A binder for this site on a bacterial VOC family protein faces a mixed surface: strands and loops that expose greasy, flexible methionines among aromatic and acidic side chains. It has to cover the nonpolar atoms without leaving polar groups stranded away from water.

The target sequence is MQINTYLAFDGRCKEAFEFYQSILGGEILMMMTYRDSPMAEHTPADQLDRVMHTTYRVKGNILMGADAPSHFGKPTGFSVSIGLDDVDECRRVFDALSEDGSILMPFEKSFFSTGFGMLFDKYGIPWMVNCQAPV

The starting design, a 65-residue helical minibinder, is GPESEKRAFLKFRAFIQENLELNDDFPKVWKLFKKEHPEVFKKKLDPEELVERFMKFAEEWKKSQ

Predicted starting complex, target first:
């Protein structure tokens, strides 16, 4: 059984996953455009370079995404949670992901975390970054 | 049509997720399919049928590895 997050973008999927890789490392295992997919002949010419699917792996975790048409509001009340052991690395990751985004909760020490913060990145993806080192 | 395109997209996405071990090979297998089966592209197939033919090709390729 596999449970993997699948993120939807509005044309910025490639940029977003390259951004995540530059921050978290790992590998983009596959990135297929509509042009290089079975959907090409049914895709408007100005949408052929959009991402039909990407699979990204980092530290044994899988994250997936695509540029898919969305006529509805974005889902709310969820976050992609990153847990790391080093507080300085957590700070770096939080600051990098929040660039040109918005901060929901600043990255700060709390009574049960040496560092925790919440943000929306510049693509509208909600993240949590939690330092798992002992308080 | 639009409904066939939606079914093709969803079916293809499900196939990729069920075959994560093919992710490193998937771009190569797609290129091989196009090269070995040019007849599939001589006419505009229904999108769902195109995806199903590719899925069968990918499964046979996997068995040959």
């Amino acid at each position: 059984m596999q449970i993997n997050t699948y993120l939807a973008f509005d044309g910025r999927c490639k940029e977003a996953f390259e951004f995540y890789q530059s921050i978290l490392g790992g590998e983009i295992l596959m990135m297929m455009t509509y042009r290089d997919s079975p959907m090409a002949e049914h895709t408007p010419a100005d949408q052929l370079d959009r991402v039909m699917h990407t699979t990204y792996r980092v530290k044994g975790n899988i994250l997936m995404g695509a540029d898919a048409p969305s006529h509805f509001g974005k889902p709310t009340g969820f976050s992609v949670s990153i847990g790391l052991d080093d507080v300085d690395e957590c700070r770096r990751v939080f600051d990098a992901l929040s660039e040109d985004g918005s901060i929901l909760m600043p990255f700060e020490k709390s009574f049960f975390s040496t560092g925790f913060g919440m943000l929306f990145d510049k693509y509208g993806i909600p993240w949590m970054v939690n330092c798992q080192a002992p308080v | 049509g639009p409904e066939s395109e939606k079914r093709a997209f969803l079916k293809f996405r499900a196939f990729i997720q069920e075959n994560l071990e093919l992710n490193d090979d998937f771009p190569k297998v797609w290129k091989l399919f196009k090269k070995e089966h040019p007849e599939v592209f001589k006419k505009k197939l229904d999108p769902e049928e195109l995806v199903e033919r590719f899925m069968k090709f990918a499964e046979e390729w996997k068995k040959s590895q």

All structures and outcomes here are predictions from a structural model, and none has been verified by measurement. Edits are always made to the binder, and each trial is compared with the best design so far.

Trial 1 changes Arg13 to Gln and Gln17 to Arg in helix 1. Their original contacts are unknown, since the starting design cannot be placed reliably on the target. Predicted affinity is about the same. Moving the positive charge one helical turn leaves the placement unresolved.

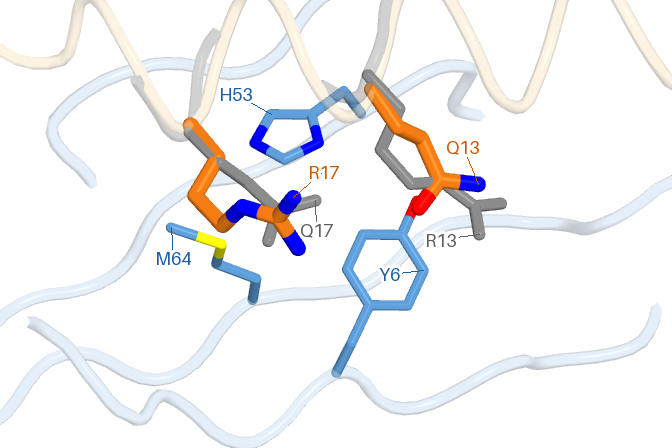
Arg13 to Gln and Gln17 to Arg, with old side chains in gray, new ones in orange, and target Tyr6, His53 and Met64 in blue. Only one of the repeated predictions is pictured each time, with dashes for its possible hydrogen bonds; the text goes by what most predictions agree on, which may be fewer bonds.

Trial 2 changes Ile16 to Val in helix 1 and Pro47 to Thr in helix 4. The pair is computed to be roughly neutral, and no dependable contacts emerge.

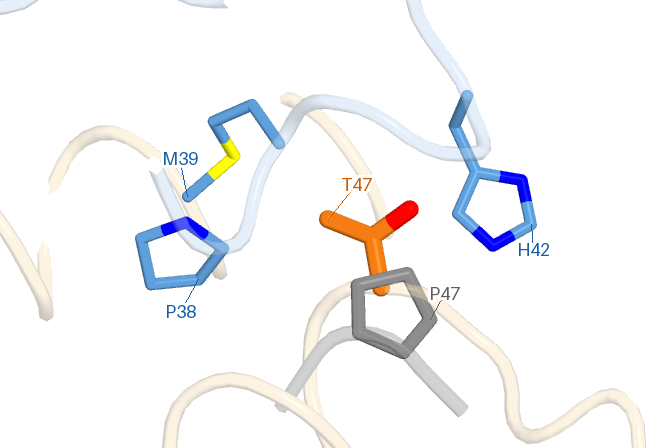
Pro47 to Thr beside target Pro38, Met39 and His42.

Trial 3 changes Arg13 to Tyr and, in helix 2, Trp30 to Ile. Predicted affinity is lower. A charge and a broad indole ring are removed together, and without a trustworthy pose neither can be singled out.

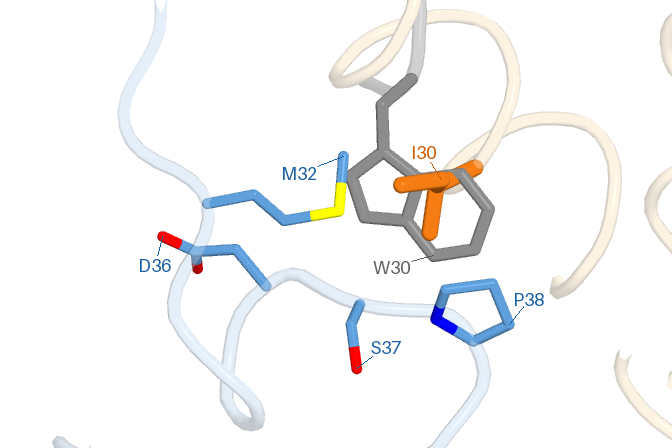
Trp30 to Ile with target Met32, Asp36, Ser37 and Pro38.

Trial 4 replaces two amides, Gln17 to Met and, in helix 2, Asn23 to Ser. Predicted binding is essentially unchanged, and the binder's position stays uncertain.

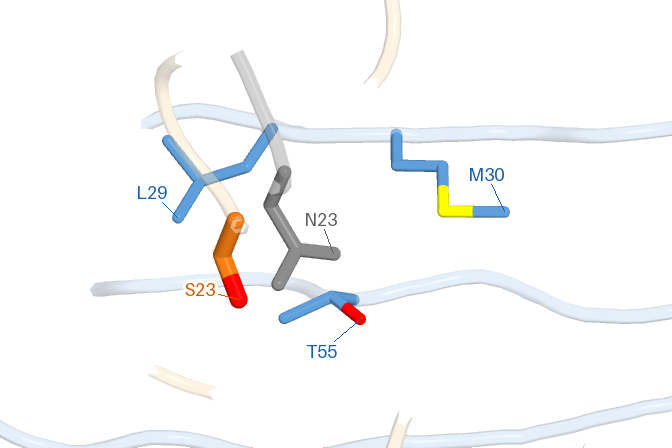
Asn23 to Ser near target Leu29, Met30 and Thr55.

Trial 5 changes Glu5 to Tyr in helix 1 and Val51 to Asn in helix 4. The variant performs much like the start in silico, again with no clear interface to inspect.

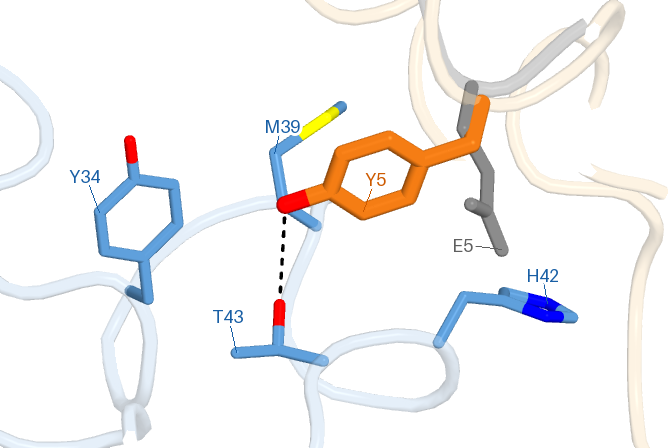
Glu5 to Tyr with target Tyr34, Met39 and His42.

Trial 6 changes Phe12 to Trp and Gln17 to Lys, adding bulk and charge to helix 1. This is computed to be unfavorable. There are no reliable contacts to explain why.

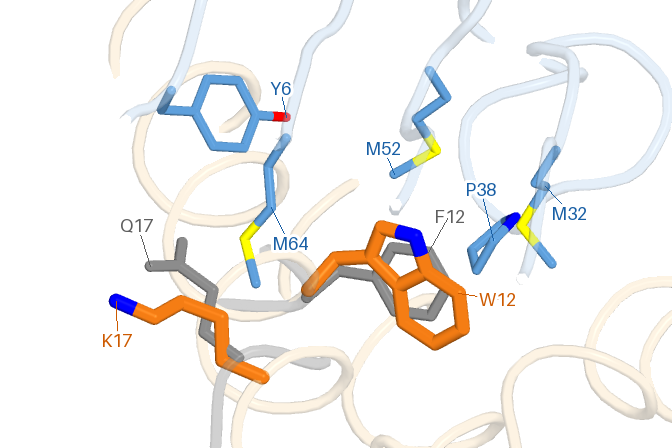
Phe12 to Trp and Gln17 to Lys among target Tyr6, Met32, Met52 and Met64.

Trial 7 changes Ala8 to Glu in helix 1 and Asp24 to Asn in helix 2. Predicted affinity holds about level and the pose remains undefined. The start is still the best design so far.

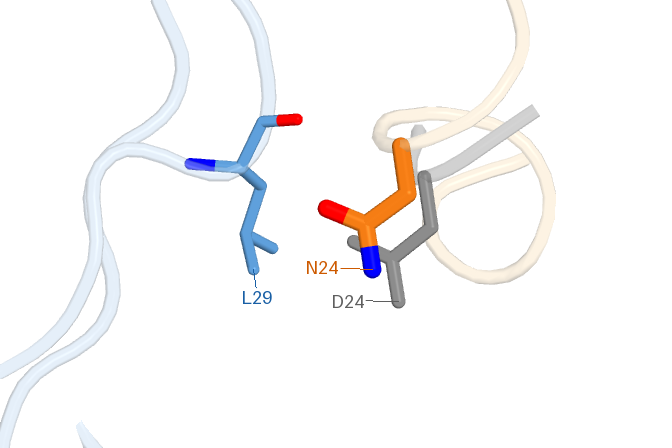
Asp24 to Asn beside target Leu29.

Trial 8 changes Glu5 to Leu and Phe9 to Val, one turn apart on helix 1. Predicted affinity is far higher, and both edits are carried forward. The binder now takes a defined position, with Leu5 against target Met39 and His42, and Val9 against target Tyr34 and Met39. Modest aliphatic side chains plausibly fit around this loop methionine better than a carboxylate and a large ring, though the two contributions cannot be separated.

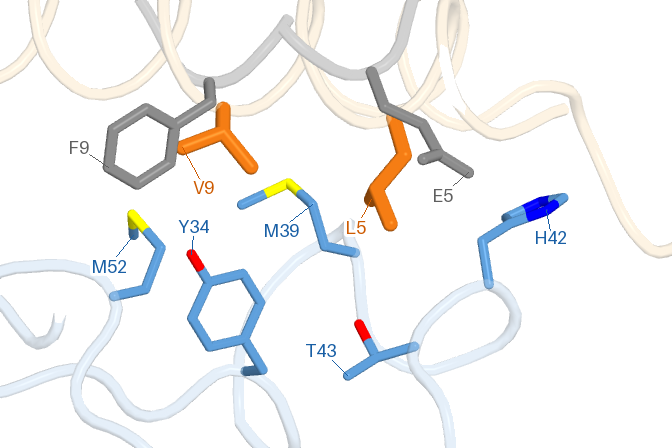
Glu5 to Leu and Phe9 to Val with target Tyr34, Met39 and His42.

Trial 9 changes Ala8 to Met and, in helix 3, Lys43 to Met. Ala8 rests on target Met39, while Lys43 grazes target Glu41. The edits are predicted to destabilize the complex greatly. Met8 only brushes target Met39, Met43 has no lasting partner, and binder Lys44 loses its hold on target Glu41 and His42. A longer side chain at position 8 may push the surfaces apart, but the lost charge could also matter.

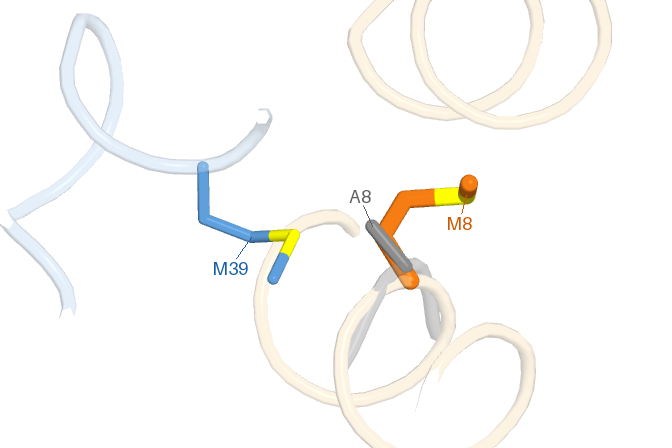
Ala8 to Met next to target Met39.

Trial 10 changes Leu20 to Thr and Trp30 to Thr in helix 2. Leu20 lightly meets target Gln2, Asn4, Thr55 and Met64. Trp30 covers target Met32, Asp36, Ser37 and Pro38 and hydrogen-bonds to the Asp36 backbone. Predicted affinity is much lower. Thr20 makes no steady contact, Thr30 reaches only Ser37 and Pro38, and binder Asn23 loses its hydrogen bond to target Thr55. Threonine is probably too small to replace the indole, and it also suits helices poorly.

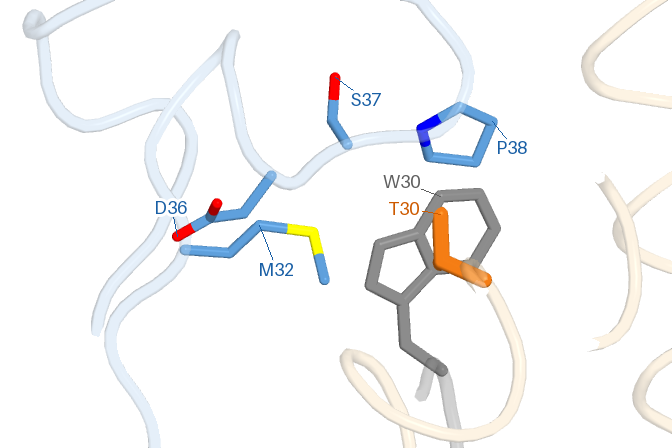
Trp30 to Thr with target Met32, Asp36, Ser37 and Pro38.

Trial 11 changes Lys44 to Gln, in a loop, and Pro47 to Asp. Both old residues lie against target His42, and Lys44 also contacts target Glu41 and hydrogen-bonds to its backbone. The variant underperforms in silico. Gln44 disengages, while Asp47 keeps its contact with His42 and adds a hydrogen bond. That bond apparently cannot offset the losses, which include binder Leu5 parting from the same histidine.

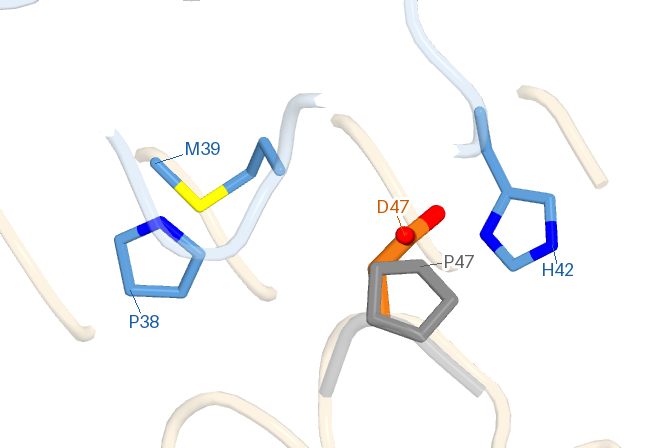
Pro47 to Asp beside target Pro38, Met39 and His42.

Trial 12 changes Arg13 to Phe and Ile16 to Glu. Arg13 hydrogen-bonds to target Tyr6 and the backbone of target Met52, and Ile16 sits on target Met30 and His53. The pair is computed to be strongly unfavorable, and the binder can no longer be placed with confidence. Phenylalanine cannot donate those hydrogen bonds, and glutamate would be costly to bury, so either edit could be responsible.

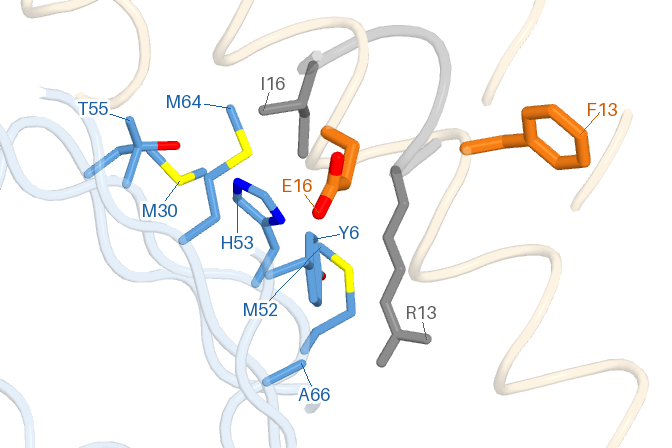
Arg13 to Phe and Ile16 to Glu, overlaid on the earlier design's pose, with target Tyr6, Met30, Met52 and His53.

Trial 13 changes Asp24 to Lys and, in a loop, Asp46 to Ser. Asp24 touches target Leu29 and lies near the similarly charged target Glu27, while Asp46 skims target His42. The edits are predicted to strengthen binding, and both are carried forward. Lys24 lies along Glu27 and Leu29 and forms a salt bridge with Glu27, whereas Ser46 stays peripheral. Turning repulsion into attraction is the likeliest reason, although neither edit is tested alone. Binder Phe54 also gains contact with target Pro38. The hydrogen bonds from binder Trp30 and Lys44 to the target backbone disappear, which suggests they are dispensable.

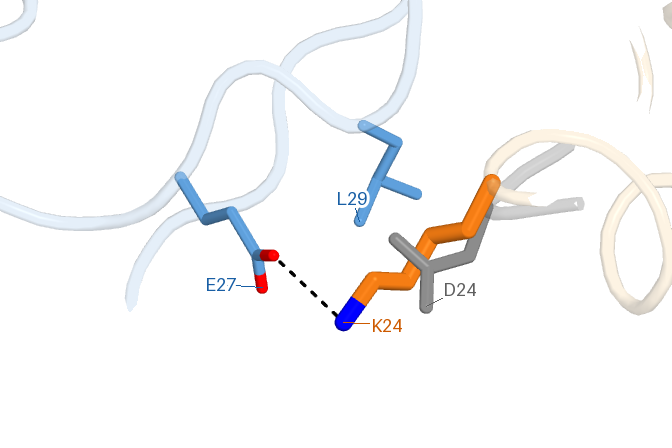
Asp24 to Lys with target Glu27 and Leu29.

Trial 14 changes Asn23 to Ile and, in helix 3, Phe41 to Tyr. Asn23 nestles against target Leu29, Met30 and Thr55 and hydrogen-bonds to the threonine, while Phe41 just reaches target Glu41. Predicted affinity is far lower. Ile23 keeps the same neighbours without the hydrogen bond, Tyr41 settles onto Glu41, and binder Lys24, Pro27 and Trp30 each lose some packing. Leaving the target hydroxyl without its partner may be part of the cost.

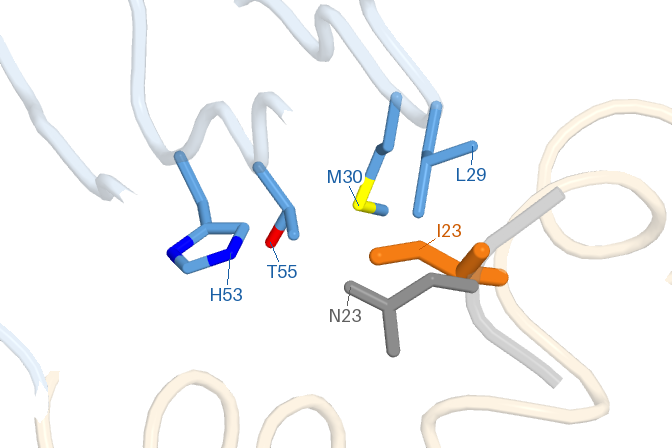
Asn23 to Ile near target Leu29, Met30 and Thr55.

Trial 15 changes Phe12 to Trp and Pro47 to Thr. Phe12 sits among target Met32, Pro38, Met39 and Met52, and Pro47 leans on target His42. This is predicted to weaken binding. Trp12 keeps the methionines but loses Pro38. Thr47 meets Met39 and hydrogen-bonds to His42, while the backbone of binder Leu45 loses its own bond to that histidine. The larger ring may fit less well, and the new bond seems only to replace an old one.

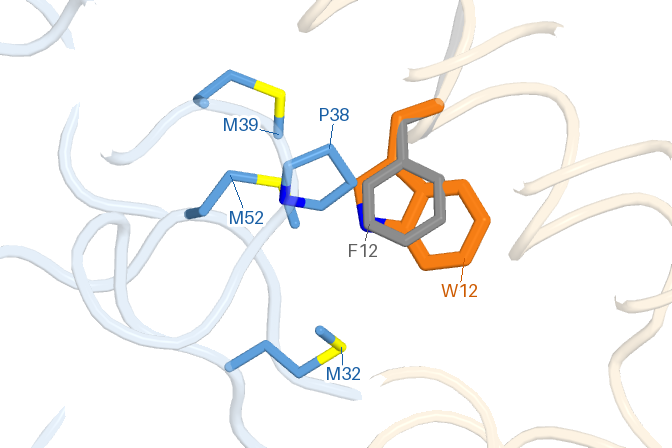
Phe12 to Trp among target Met32, Pro38, Met39 and Met52.

Trial 16 changes Phe12 to Tyr, in that same methionine cluster, and Leu45 to Ile, in the loop whose backbone bonds to target His42. The result is computed to be unfavorable. Both positions keep their partners, so their own contacts do not explain it. Binder Pro27 and Trp30 lose packing, hinting that the added hydroxyl or the altered branching shifts the fit.

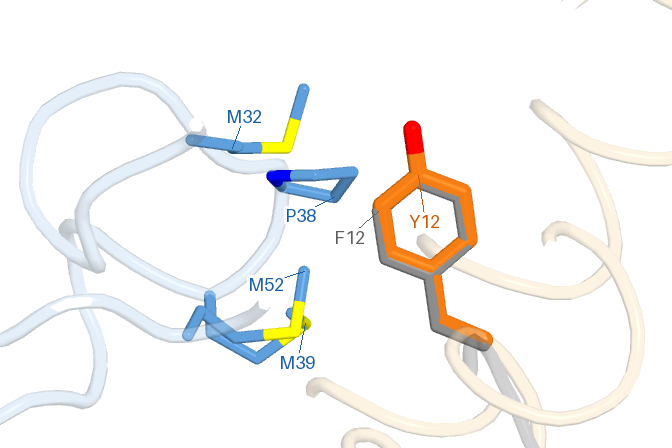
Phe12 to Tyr among target Met32, Pro38, Met39 and Met52.

Trial 17 changes Pro27 to Trp in helix 2 and Leu50 to Val in helix 4. The old residues touch target Met30 and Pro38, respectively. The variant underperforms by a wide margin in silico. Val50 still meets Pro38, but Trp27 lies on target Met32 and Asp36, binder Ile16 leaves target Met30, and binder Lys24 loses its salt bridge. The bulky ring may displace helix 2.

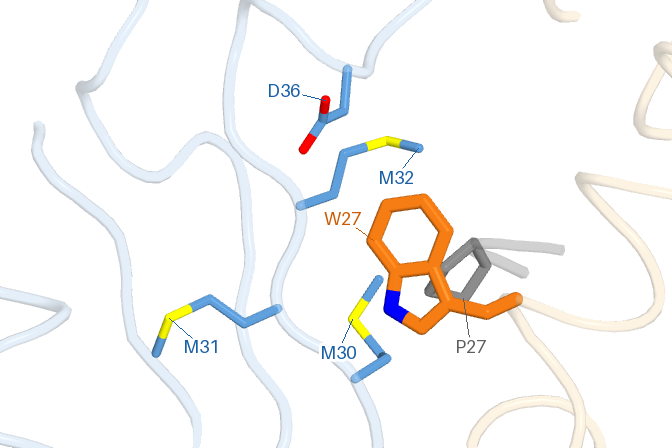
Pro27 to Trp with target Met30, Met32 and Asp36.

Trial 18 changes Arg13 to Ala and Leu20 to Pro. Arg13 bonds to target Tyr6 and the Met52 backbone, and Leu20 grazes target Gln2, Thr55 and Met64. The pair is predicted to destabilize the complex. Ala13 touches Tyr6 but makes neither hydrogen bond, and Pro20 has no stable contact. The missing bonds are a plausible cause, and proline may also distort the helix.

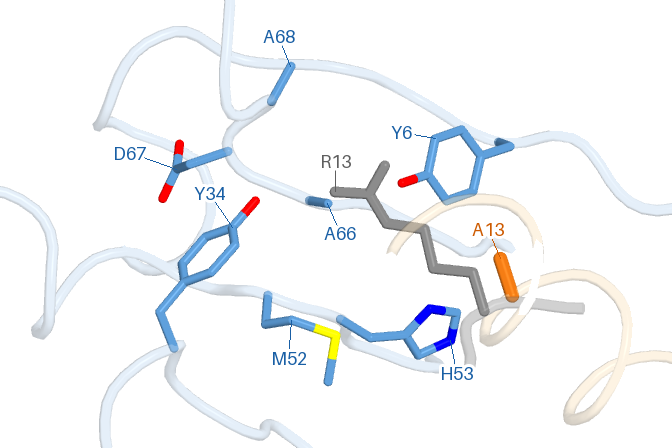
Arg13 to Ala near target Tyr6, Met52 and His53.

Trial 19 changes Leu20 to Lys and Asn23 to Glu. Leu20 has the same light contacts, and Asn23 adjoins target Leu29 and Met30 while bonding to target Thr55. Predicted affinity is much lower. Lys20 only brushes target Gln2, and Glu23 keeps the hydrogen bond but loses Leu29. Binder Ile16 and Pro27 both come off target Met30. The bond alone appears insufficient, perhaps because charges are poorly accommodated over these strands.

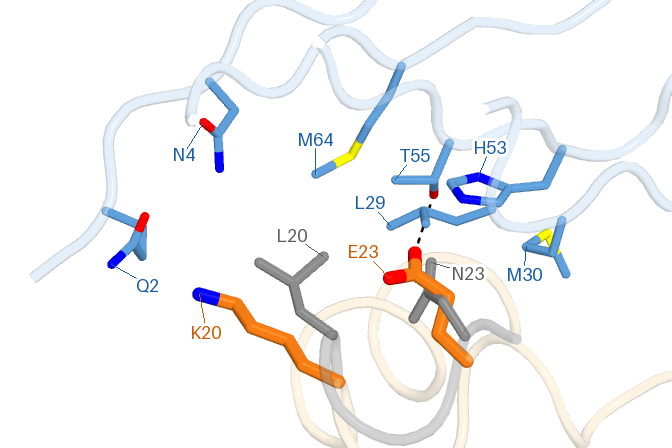
Leu20 to Lys and Asn23 to Glu with target Gln2, Leu29, Met30 and Thr55.

The best design overall comes from trial 13 and carries Glu5 to Leu, Phe9 to Val, Asp24 to Lys and Asp46 to Ser. Its predicted affinity is far higher than that of the start, and its interface is modelled with confidence.

Its sequence is GPESLKRAVLKFRAFIQENLELNKDFPKVWKLFKKEHPEVFKKKLSPEELVERFMKFAEEWKKSQ

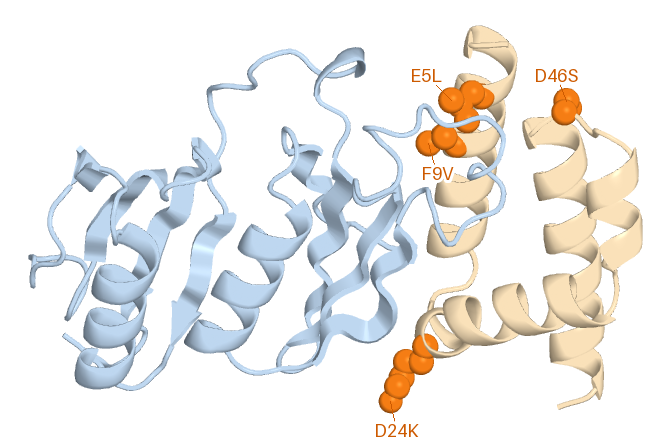
The final complex, with the target in pale blue, the binder in pale orange, and side chains that differ from the start as orange spheres.

Against this target, the predictions favor closely fitted nonpolar side chains over the methionines. Binder Leu5 and Val9 flank target Met39, binder Phe12 fills the cluster around target Met32 and Met52, and binder Ile16 and Pro27 cover target Met30. The binder's broad Trp30 joins its Leu50, Val51 and Phe54 around target Pro38, while its Pro47 rests on target His42 and its Gln17 on target Tyr6 and Met64.

They also favor polar groups with specific partners: binder Arg13 for target Tyr6 and the Met52 backbone, a neutral binder Asn23 for target Thr55, a positive binder Lys24 for target Glu27, and the backbone of binder Leu45 for target His42. They disfavor variants with more bulk at binder positions 8, 12 or 27, less at 30, new charges at 16, 20 or 23, or nonpolar replacements for Arg13 and Asn23. Because the edits come in pairs, each single-position preference remains an inference.